Interviewer: What is the target, and what is the starting binder?

Designer: The target is a thiol-disulfide oxidoreductase from Bacillales, perhaps one domain of it. Enzymes of this family make, break or rearrange disulfide bonds.

Target sequence: MKIRNPMPPLEGEEVILNEHKFERQIEGRLVLIYFWSISCKQCEGSLVKLNELKQIFRSKLNILTVHMPRAEKDKAMDPIKDKIENLAIPFPVFVDSELKISDAFQNQIVPAFYLFDQEGLLRFYKVGLMSTKQLEQKISRII

The binder is a nanobody of 113 residues, numbered straight along the chain rather than by an antibody scheme.

Starting binder sequence: DVQLVESGGGLVQPGGSLRLSCAASESVSPRSVMAWYRQGPGEQRELVAVITSSGSAAYADSVKGRFTISRDNAKNMVYLLMSNLRPEDTAVYYCNRLFGGPWGQGTQVTVSS

A model of the two together, with the target as the first chain:
Amino acid sequence: MKIRNPMPPLEGEEVILNEHKFERQIEGRLVLIYFWSISCKQCEGSLVKLNELKQIFRSKLNILTVHMPRAEKDKAMDPIKDKIENLAIPFPVFVDSELKISDAFQNQIVPAFYLFDQEGLLRFYKVGLMSTKQLEQKISRII
Amino acid sequence: DVQLVESGGGLVQPGGSLRLSCAASESVSPRSVMAWYRQGPGEQRELVAVITSSGSAAYADSVKGRFTISRDNAKNMVYLLMSNLRPEDTAVYYCNRLFGGPWGQGTQVTVSS
């Protein structure tokens, strides 16, 4: 992915979990795409803290998450559902067991963060850990 | 060229049903996550339903239990079956890829007694 590239089409036979967390309003908002895995303990801290980021920006930011398996065992649906419940994840979760979304983003590592502006163009990304405060600063510069 | 053509809208009484159709051109991958949106008078366009290529679906709370999204990947068609329609469902309905653009012309649904 390169800065100012459009968001890749979301493709594949992805199951969507937490679908009741989809927001009605999507036009004119920034979109943060967060890649994580149930086998990635470092990813869990960011998931919980992303809700704080959402509360700061509210109607200006949509957050979506993509579960990217790191091994075959990560593809089992019940463990993914259990993790979502146990962490009280407040965002939609695309289950990317076919790696179609991950491949379209050219993403190979979790955690990863991709921030798209109101026109759907990539403005920032980070592969690896990033604090929610750093994300807040990046978002504030775009808004 | 036109990438998305919505049809099947019309005037219907409260409690009625309609089936909307979306014909996507070959430039829209049949593996794309597709969505129906709607825009009421003076409102912003809002997400109504989402469907993956495997048929896994999600719905806005306001339509859950009343609307059913479906698709035919071989024909690159997406459908929205709307039941128990209410006046607040009055809107222009659009289909697209989730987070896609550009938009088609949409199809008007009017629920009025």
């Amino acid at each position: 992915m390169k800065i100012r590239n459009p968001m890749p089409p979301l493709e594949g036979e992805e199951v969507i979990l937490n679908e009741h967390k989809f927001e009605r309003q999507i036009e004119g908002r920034l979109v943060l795409i967060y890649f994580w895995s149930i086998s990635c303990k470092q990813c869990e801290g960011s998931l919980v803290k992303l809700n704080e980021l959402k509360q700061i920006f509210r109607s200006k930011l949509n957050i979506l998450t993509v579960h990217m398996p790191r091994a075959e065992k990560d593809k089992a649906m019940d463990p993914i559902k259990d993790k979502i419940e146990n962490l009280a994840i407040p965002f939609p979760v695309f289950v990317d067991s076919e790696l179609k979304i991950s491949d379209a983003f050219q993403n190979q590592i979790v955690p990863a963060f991709y921030l798209f502006d109101q026109e759907g163009l990539l403005r920032f990304y980070k592969v690896g850990l990033m604090s929610t405060k750093q994300l807040e600063q990046k978002i504030s510069r775009i808004i | 060229d036109v990438q998305l053509v919505e049809s099947g809208g019309g005037l219907v009484q409260p409690g009625g049903s309609l089936r909307l159709s979306c014909a996507a051109s070959e430039s829209v991958s049949p593996r794309s996550v597709m969505a129906w949106y709607r825009q009421g008078p003076g409102e912003q366009r809002e997400l109504v339903a989402v469907i993956t290529s495997s048929g896994s679906a999600a719905y806005a709370d306001s339509v859950k239990g009343r609307f059913t999204i479906s698709r035919d990947n071989a024909k690159n068609m997406v459908y929205l079956l709307m039941s128990n329609l209410r006046p607040e469902d009055t809107a222009v309905y659009y289909c697209n890829r989730l987070f896609g653009g550009p938009w088609g012309q949409g199809t008007q649904v009017t629920v009025s007694s």

Interviewer: How does it sit?

Designer: In the model, CDR3 supplies the greasy centre: the binder's Phe99 packs among the target's Met7, Leu10, Ile26, Val31 and Leu64, and its Leu98 against Leu10, Phe22 and Phe94. CDR1 and CDR2 lie along the target's loop from Leu10 to Ile16, which is rich in glutamates. At the framework edge, the binder's Arg45 and Glu46 form salt bridges with the target's Glu27 and Arg24.

Interviewer: How should I take the outcomes?

Designer: Structures and binding changes alike are computed predictions; nothing here is a laboratory measurement. A mutant predicted to bind better becomes the parent; otherwise the parent stands.

Interviewer: Start with serine 53 to aspartate. Is that mutant predicted to bind the target less well than the parent?

Designer: Ser53 is in CDR2, and its side chain hydrogen-bonds to the backbone of the target's Gly12 and Glu13. Yes, much less well, by the prediction. The model gives no reliable placement for Asp53, but a negative charge beside Glu13 probably meets repulsion.

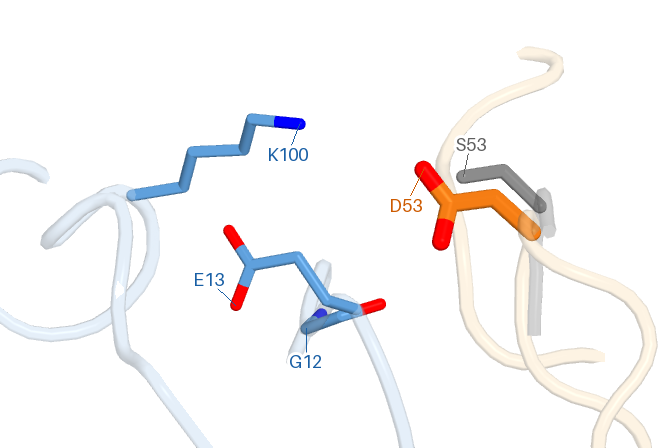
Serine 53 to aspartate, with the old side chain in gray, the new one in orange and the target's Gly12, Glu13 and Lys100 in blue. Throughout, dashed lines are the polar contacts of just the one model drawn; the description keeps to bonds found in a majority of the models.

Interviewer: Next, serine 54 to aspartate. In the computational model, does it tighten or loosen the complex?

Designer: Ser54, the next CDR2 residue, rests against the target's Glu13. The replacement is predicted to loosen the complex, by a large margin. The pose of Asp54 is uncertain too, though like charges near Glu13 are again a plausible cause.

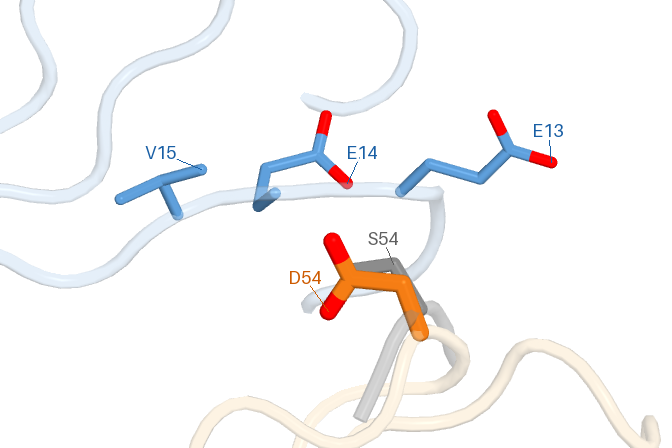
Serine 54 to aspartate, near the target's Glu13, Glu14 and Val15.

Interviewer: Then alanine 58 to serine. Does that cost anything in predicted binding?

Designer: Ala58, at the far end of CDR2, touches the target's Glu19 and Phe22. Yes, a large loss is predicted. The change adds only a small polar group, and with no dependable pose for Ser58, the contacts don't explain so big an effect.

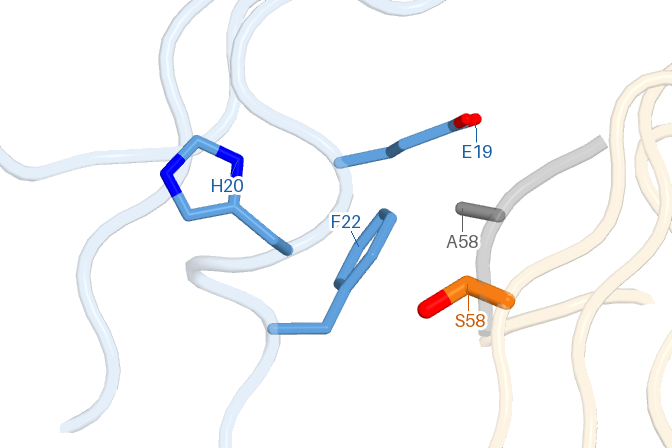
Alanine 58 to serine, near the target's Glu19, His20 and Phe22.

Interviewer: Now CDR1: valine 33 to tyrosine. Is the target expected to be bound less tightly?

Designer: Val33 packs on the target's Leu10 and shares a backbone-to-backbone hydrogen bond with it. No, the model expects tighter binding, so Tyr33 enters the parent. The backbone bond remains, and the side chain now reaches Leu10, Glu11, Gly12, Ile16 and Phe94. A larger aromatic ring probably covers more of this greasy surface. Ala58 loses its contact with Phe22.

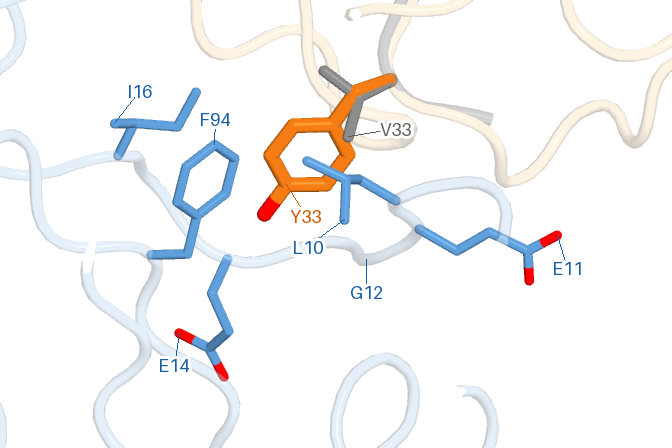
Valine 33 to tyrosine, near the target's Leu10, Glu11, Gly12, Glu14, Ile16 and Phe94.

Interviewer: And tyrosine 33 to tryptophan? Is that mutant predicted to bind less well than the parent?

Designer: Tyr33 has the broad contacts just described. Yes, far less well in the prediction. That is surprising, because Trp33 keeps most of them, adds Ile101, and its side chain hydrogen-bonds to the backbone of Glu11 and Gly12. Nearby, the binder's Arg31 loses its salt bridge with the target's Glu98, and Leu98 leaves Phe22. The extra bulk may disturb its neighbours, but the contacts don't settle it.

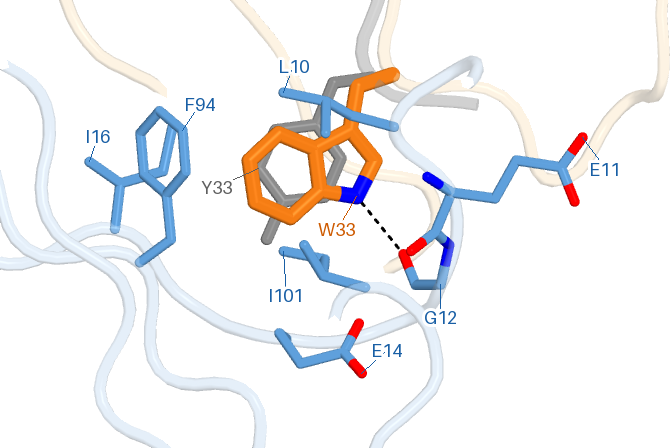
Tyrosine 33 to tryptophan, near the target's Leu10, Glu11, Gly12, Glu14, Ile16, Phe94 and Ile101.

Interviewer: Threonine 52 to arginine: does the model show a tighter or looser complex?

Designer: In this parent Thr52, in CDR2, packs on the target's Ile16. Looser, and the predicted loss is large. Arg52 has no trustworthy pose. Glutamates lie nearby, yet a long charged chain is probably a poor partner for Ile16.

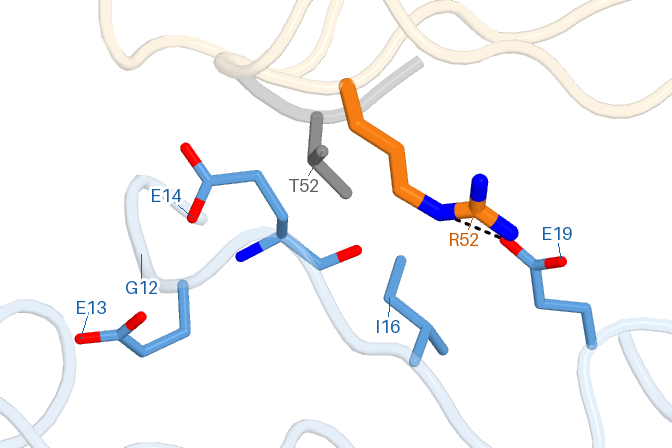
Threonine 52 to arginine, near the target's Gly12, Glu13, Glu14, Ile16 and Glu19.

Interviewer: The next mutant has three replacements: tyrosine 33 to isoleucine, threonine 52 to tryptophan and serine 56 to glutamate. Does the set cost predicted binding?

Designer: Tyr33 covers Leu10 through Gly12, Ile16 and Phe94; Thr52 packs on Ile16; Ser56, also in CDR2, packs on the target's Val15. Yes, the predicted cost is large. None of the three new residues is placed with confidence, and the mutant can't say which one does the harm.

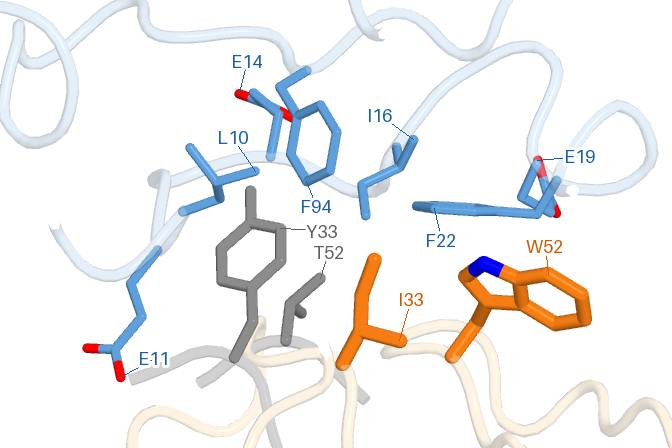
Tyrosine 33 to isoleucine and threonine 52 to tryptophan, near the target's Leu10, Glu11, Glu14, Ile16, Glu19, Phe22 and Phe94.

Interviewer: Back to one change, threonine 52 to aspartate. Is the target expected to be held less tightly?

Designer: Thr52 still has its contact with Ile16. Yes, much less tightly, according to the model. Asp52 can't be placed reliably. Arginine fares badly here as well, so the likely problem is charge of either sign against a greasy residue.

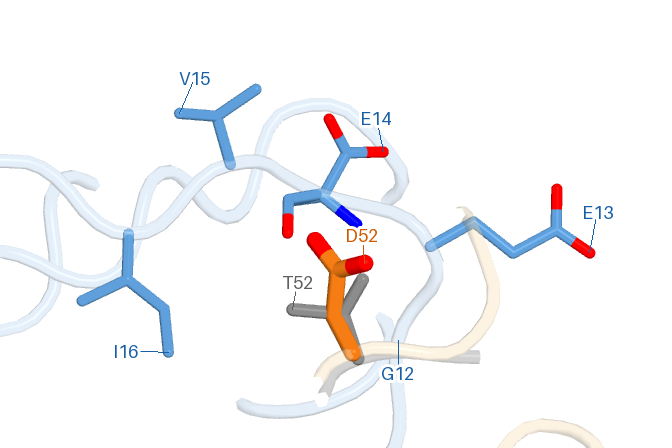
Threonine 52 to aspartate, near the target's Gly12, Glu13, Glu14, Val15 and Ile16.

Interviewer: On to CDR3, with phenylalanine 99 to valine. Is it predicted to bind less well than the parent?

Designer: Phe99 packs on the target's Met7, Leu10, Ile26 and Leu64. Yes, far less well, on the model's ranking. The pose of Val99 is unclear, but valine is greasy too, so what is missing is probably size: it fills less of the pocket.

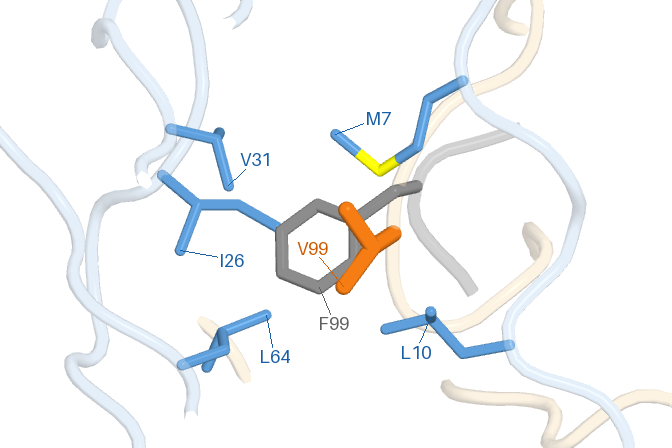
Phenylalanine 99 to valine, near the target's Met7, Leu10, Ile26, Val31 and Leu64.

Interviewer: Another triple: serine 32 to tyrosine, serine 53 to alanine and alanine 58 to histidine. Does the modelled complex tighten or loosen?

Designer: Ser32, in CDR1, makes only slight contact with the target's Pro9, Leu10 and Glu11. Ser53 bonds to Gly12 through both backbone and side chain, and Ala58 packs on Glu19. The model has the complex loosening greatly. Tyr32 does pack on Pro9 and Glu11, and His58 on Ile16 and Glu19. Ala53 keeps the backbone bond but loses the side-chain one, which may matter. The binder's Leu47 and Ala60 also lose Arg24, and Ser56 loses Val15. The blame can't be divided.

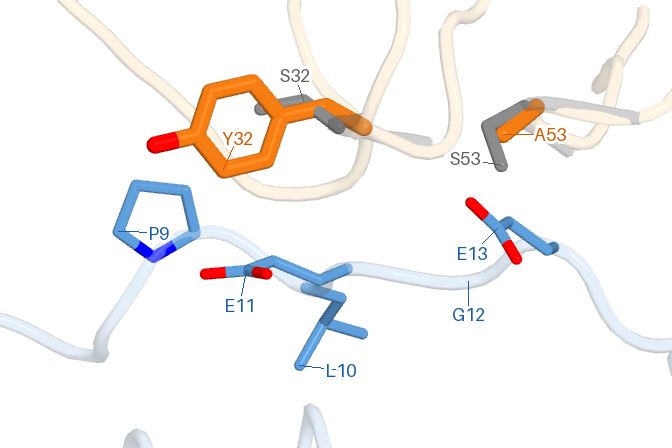
Serine 53 to alanine and serine 32 to tyrosine, near the target's Pro9, Leu10, Glu11, Gly12 and Glu13.

Interviewer: Arginine 31 to tryptophan, then. Any cost in predicted binding?

Designer: Arg31, in CDR1, has salt bridges with the target's Glu13 and Glu98, packs on Glu11 and Glu13, shares a backbone bond with Gly12, and sits close to Lys100, a like charge. Yes, a heavy cost is predicted. Trp31 keeps the backbone bond and packs on Glu11, Glu13 and Lys100, but both salt bridges go, and Leu98 loses Phe22. Tryptophan may simply be too bulky here.

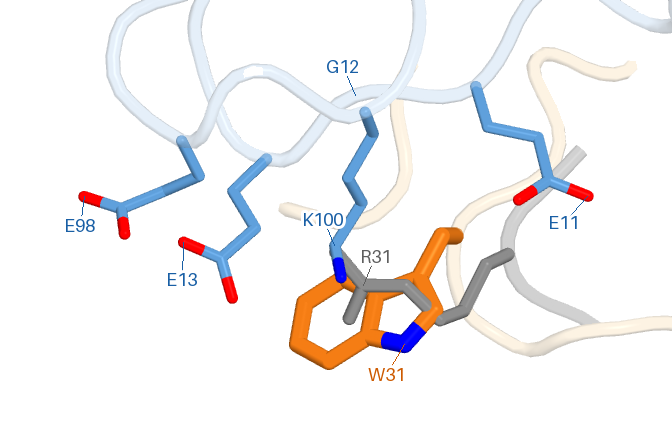
Arginine 31 to tryptophan, near the target's Glu11, Gly12, Glu13, Glu98 and Lys100.

Interviewer: Now arginine 31 to asparagine, serine 32 to glutamine and serine 53 to aspartate together. Is weaker binding expected?

Designer: The parent still has Arg31 with its salt bridges, Ser32 at the edge and Ser53 bonded to Gly12. Yes, much weaker binding is expected. The model isn't sure where any of the new residues sit. Asp53 also does badly alone, so it probably contributes, but the other two aren't isolated.

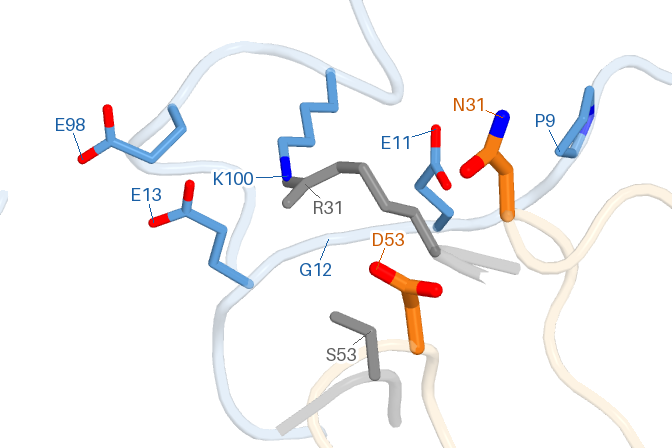
Arginine 31 to asparagine and serine 53 to aspartate, near the target's Pro9, Glu11, Gly12, Glu13, Glu98 and Lys100.

Interviewer: Phenylalanine 99 to tyrosine: is it predicted to bind less well than the parent?

Designer: Phe99 lies in the pocket of Met7, Leu10, Ile26 and Leu64. No, it is predicted to bind better, and Tyr99 joins the parent. It keeps all those contacts, packs on Val31 and hydrogen-bonds with the target's Asn62. The ring stays and gains a polar group, which probably accounts for the new bond.

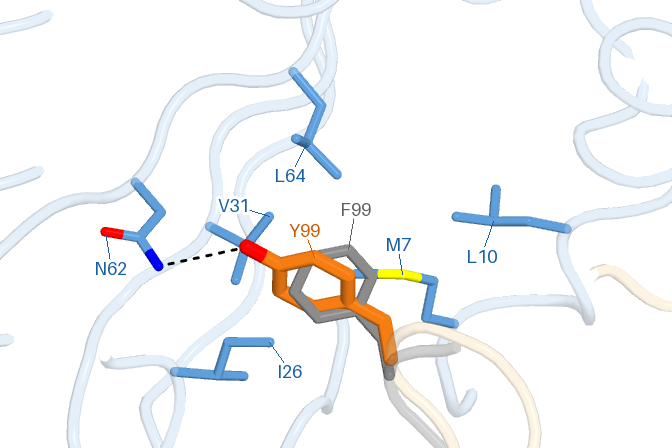
Phenylalanine 99 to tyrosine, near the target's Met7, Leu10, Ile26, Val31, Asn62 and Leu64.

Interviewer: Three at once again: arginine 31 to leucine, alanine 58 to serine and glycine 101 to arginine. Tighter or looser in the model?

Designer: Arg31 bridges to Glu13 and bonds to Gly12 through its backbone, Ala58 packs on Glu19, and Gly101, in CDR3, has no steady contact with the target. Tighter, the model predicts, and all three carry forward. Leu31 gives up the salt bridge, keeps the backbone bond and packs on Glu11 and Lys100. Ser58 still packs on Glu19. Arg101 packs on Glu119, an opposite charge that probably suits it, and its side chain bonds to the backbone of Gln118. Tyr99 loses Met7. The gain belongs to the set, not to any one member.

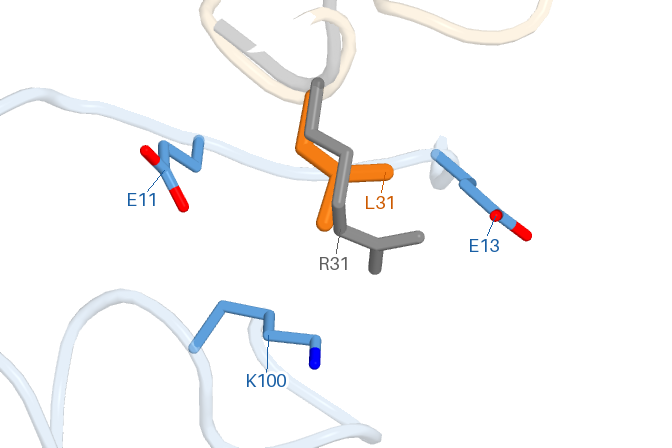
Arginine 31 to leucine, near the target's Glu11, Glu13 and Lys100.

Interviewer: Tyrosine 33 to asparagine. Does that lose predicted binding?

Designer: Tyr33 has its backbone bond to Leu10 and its wide packing up to Phe94. Yes, a large loss is predicted. Asn33 keeps only a side-chain hydrogen bond to the backbone of Leu10. A small polar group probably can't replace the ring's greasy cover.

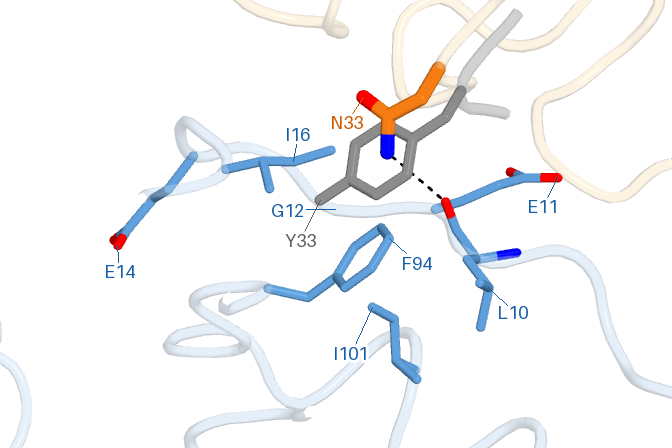
Tyrosine 33 to asparagine, near the target's Leu10, Glu11, Gly12, Glu14, Ile16, Phe94 and Ile101.

Interviewer: And tyrosine 33 to threonine? Is the target expected to be bound less tightly?

Designer: The same Tyr33 contacts are at stake. Yes, far less tightly, in the prediction. Thr33 only grazes Leu10 and Ile16, most likely because it is too small, and Arg101 loses its bond to Gln118.

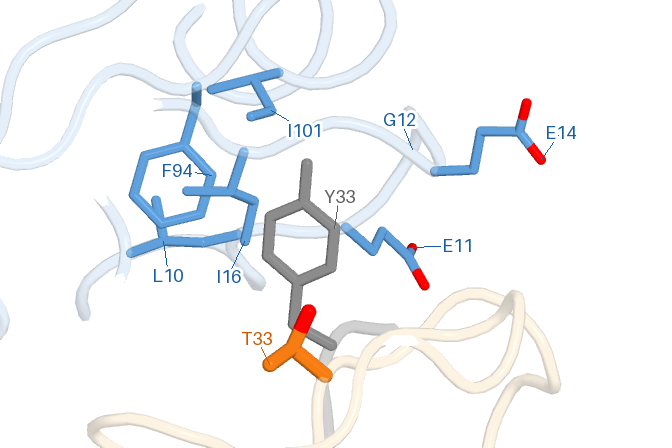
Tyrosine 33 to threonine, near the target's Leu10, Glu11, Gly12, Glu14, Ile16, Phe94 and Ile101.

Interviewer: Which design comes out best overall?

Designer: The parent with Leu31, Tyr33, Ser58, Tyr99 and Arg101. It is predicted to bind far better than the starting design, and its modelled interface is confident.

Final binder sequence: DVQLVESGGGLVQPGGSLRLSCAASESVSPLSYMAWYRQGPGEQRELVAVITSSGSASYADSVKGRFTISRDNAKNMVYLLMSNLRPEDTAVYYCNRLYGRPWGQGTQVTVSS

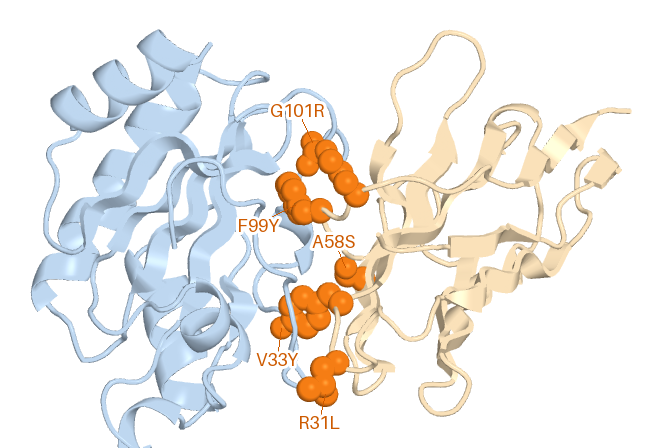
The whole final complex, with the target in pale blue, the binder in pale orange and the side chains that differ from the start as orange spheres.

Interviewer: So what does this target want from a binder?

Designer: The predictions favor a large aromatic at two positions. At 99, a ring fills the pocket around Leu10, Ile26 and Leu64; tyrosine does better than phenylalanine, and valine falls well short. At 33, tyrosine suits Leu10, Ile16 and Phe94. Valine is weaker, asparagine and threonine much weaker, and tryptophan shows that more bulk is not better.

Along the glutamate-rich loop, they favor small, uncharged CDR2 residues. Serine serves at 53 and 54, where aspartate does badly, and threonine at 52, where either charge does.

Other lessons are softer. Leucine at 31 and arginine at 101 come in together, so neither has proven credit, though tryptophan at 31 looks poor. Serine at 58 fails alone in the starting design yet is accepted in that later set, so its value depends on its surroundings. The framework pairs, Arg45 with Glu27 and Glu46 with Arg24, persist in the final model, but no mutant tests them; keeping them is the cautious choice.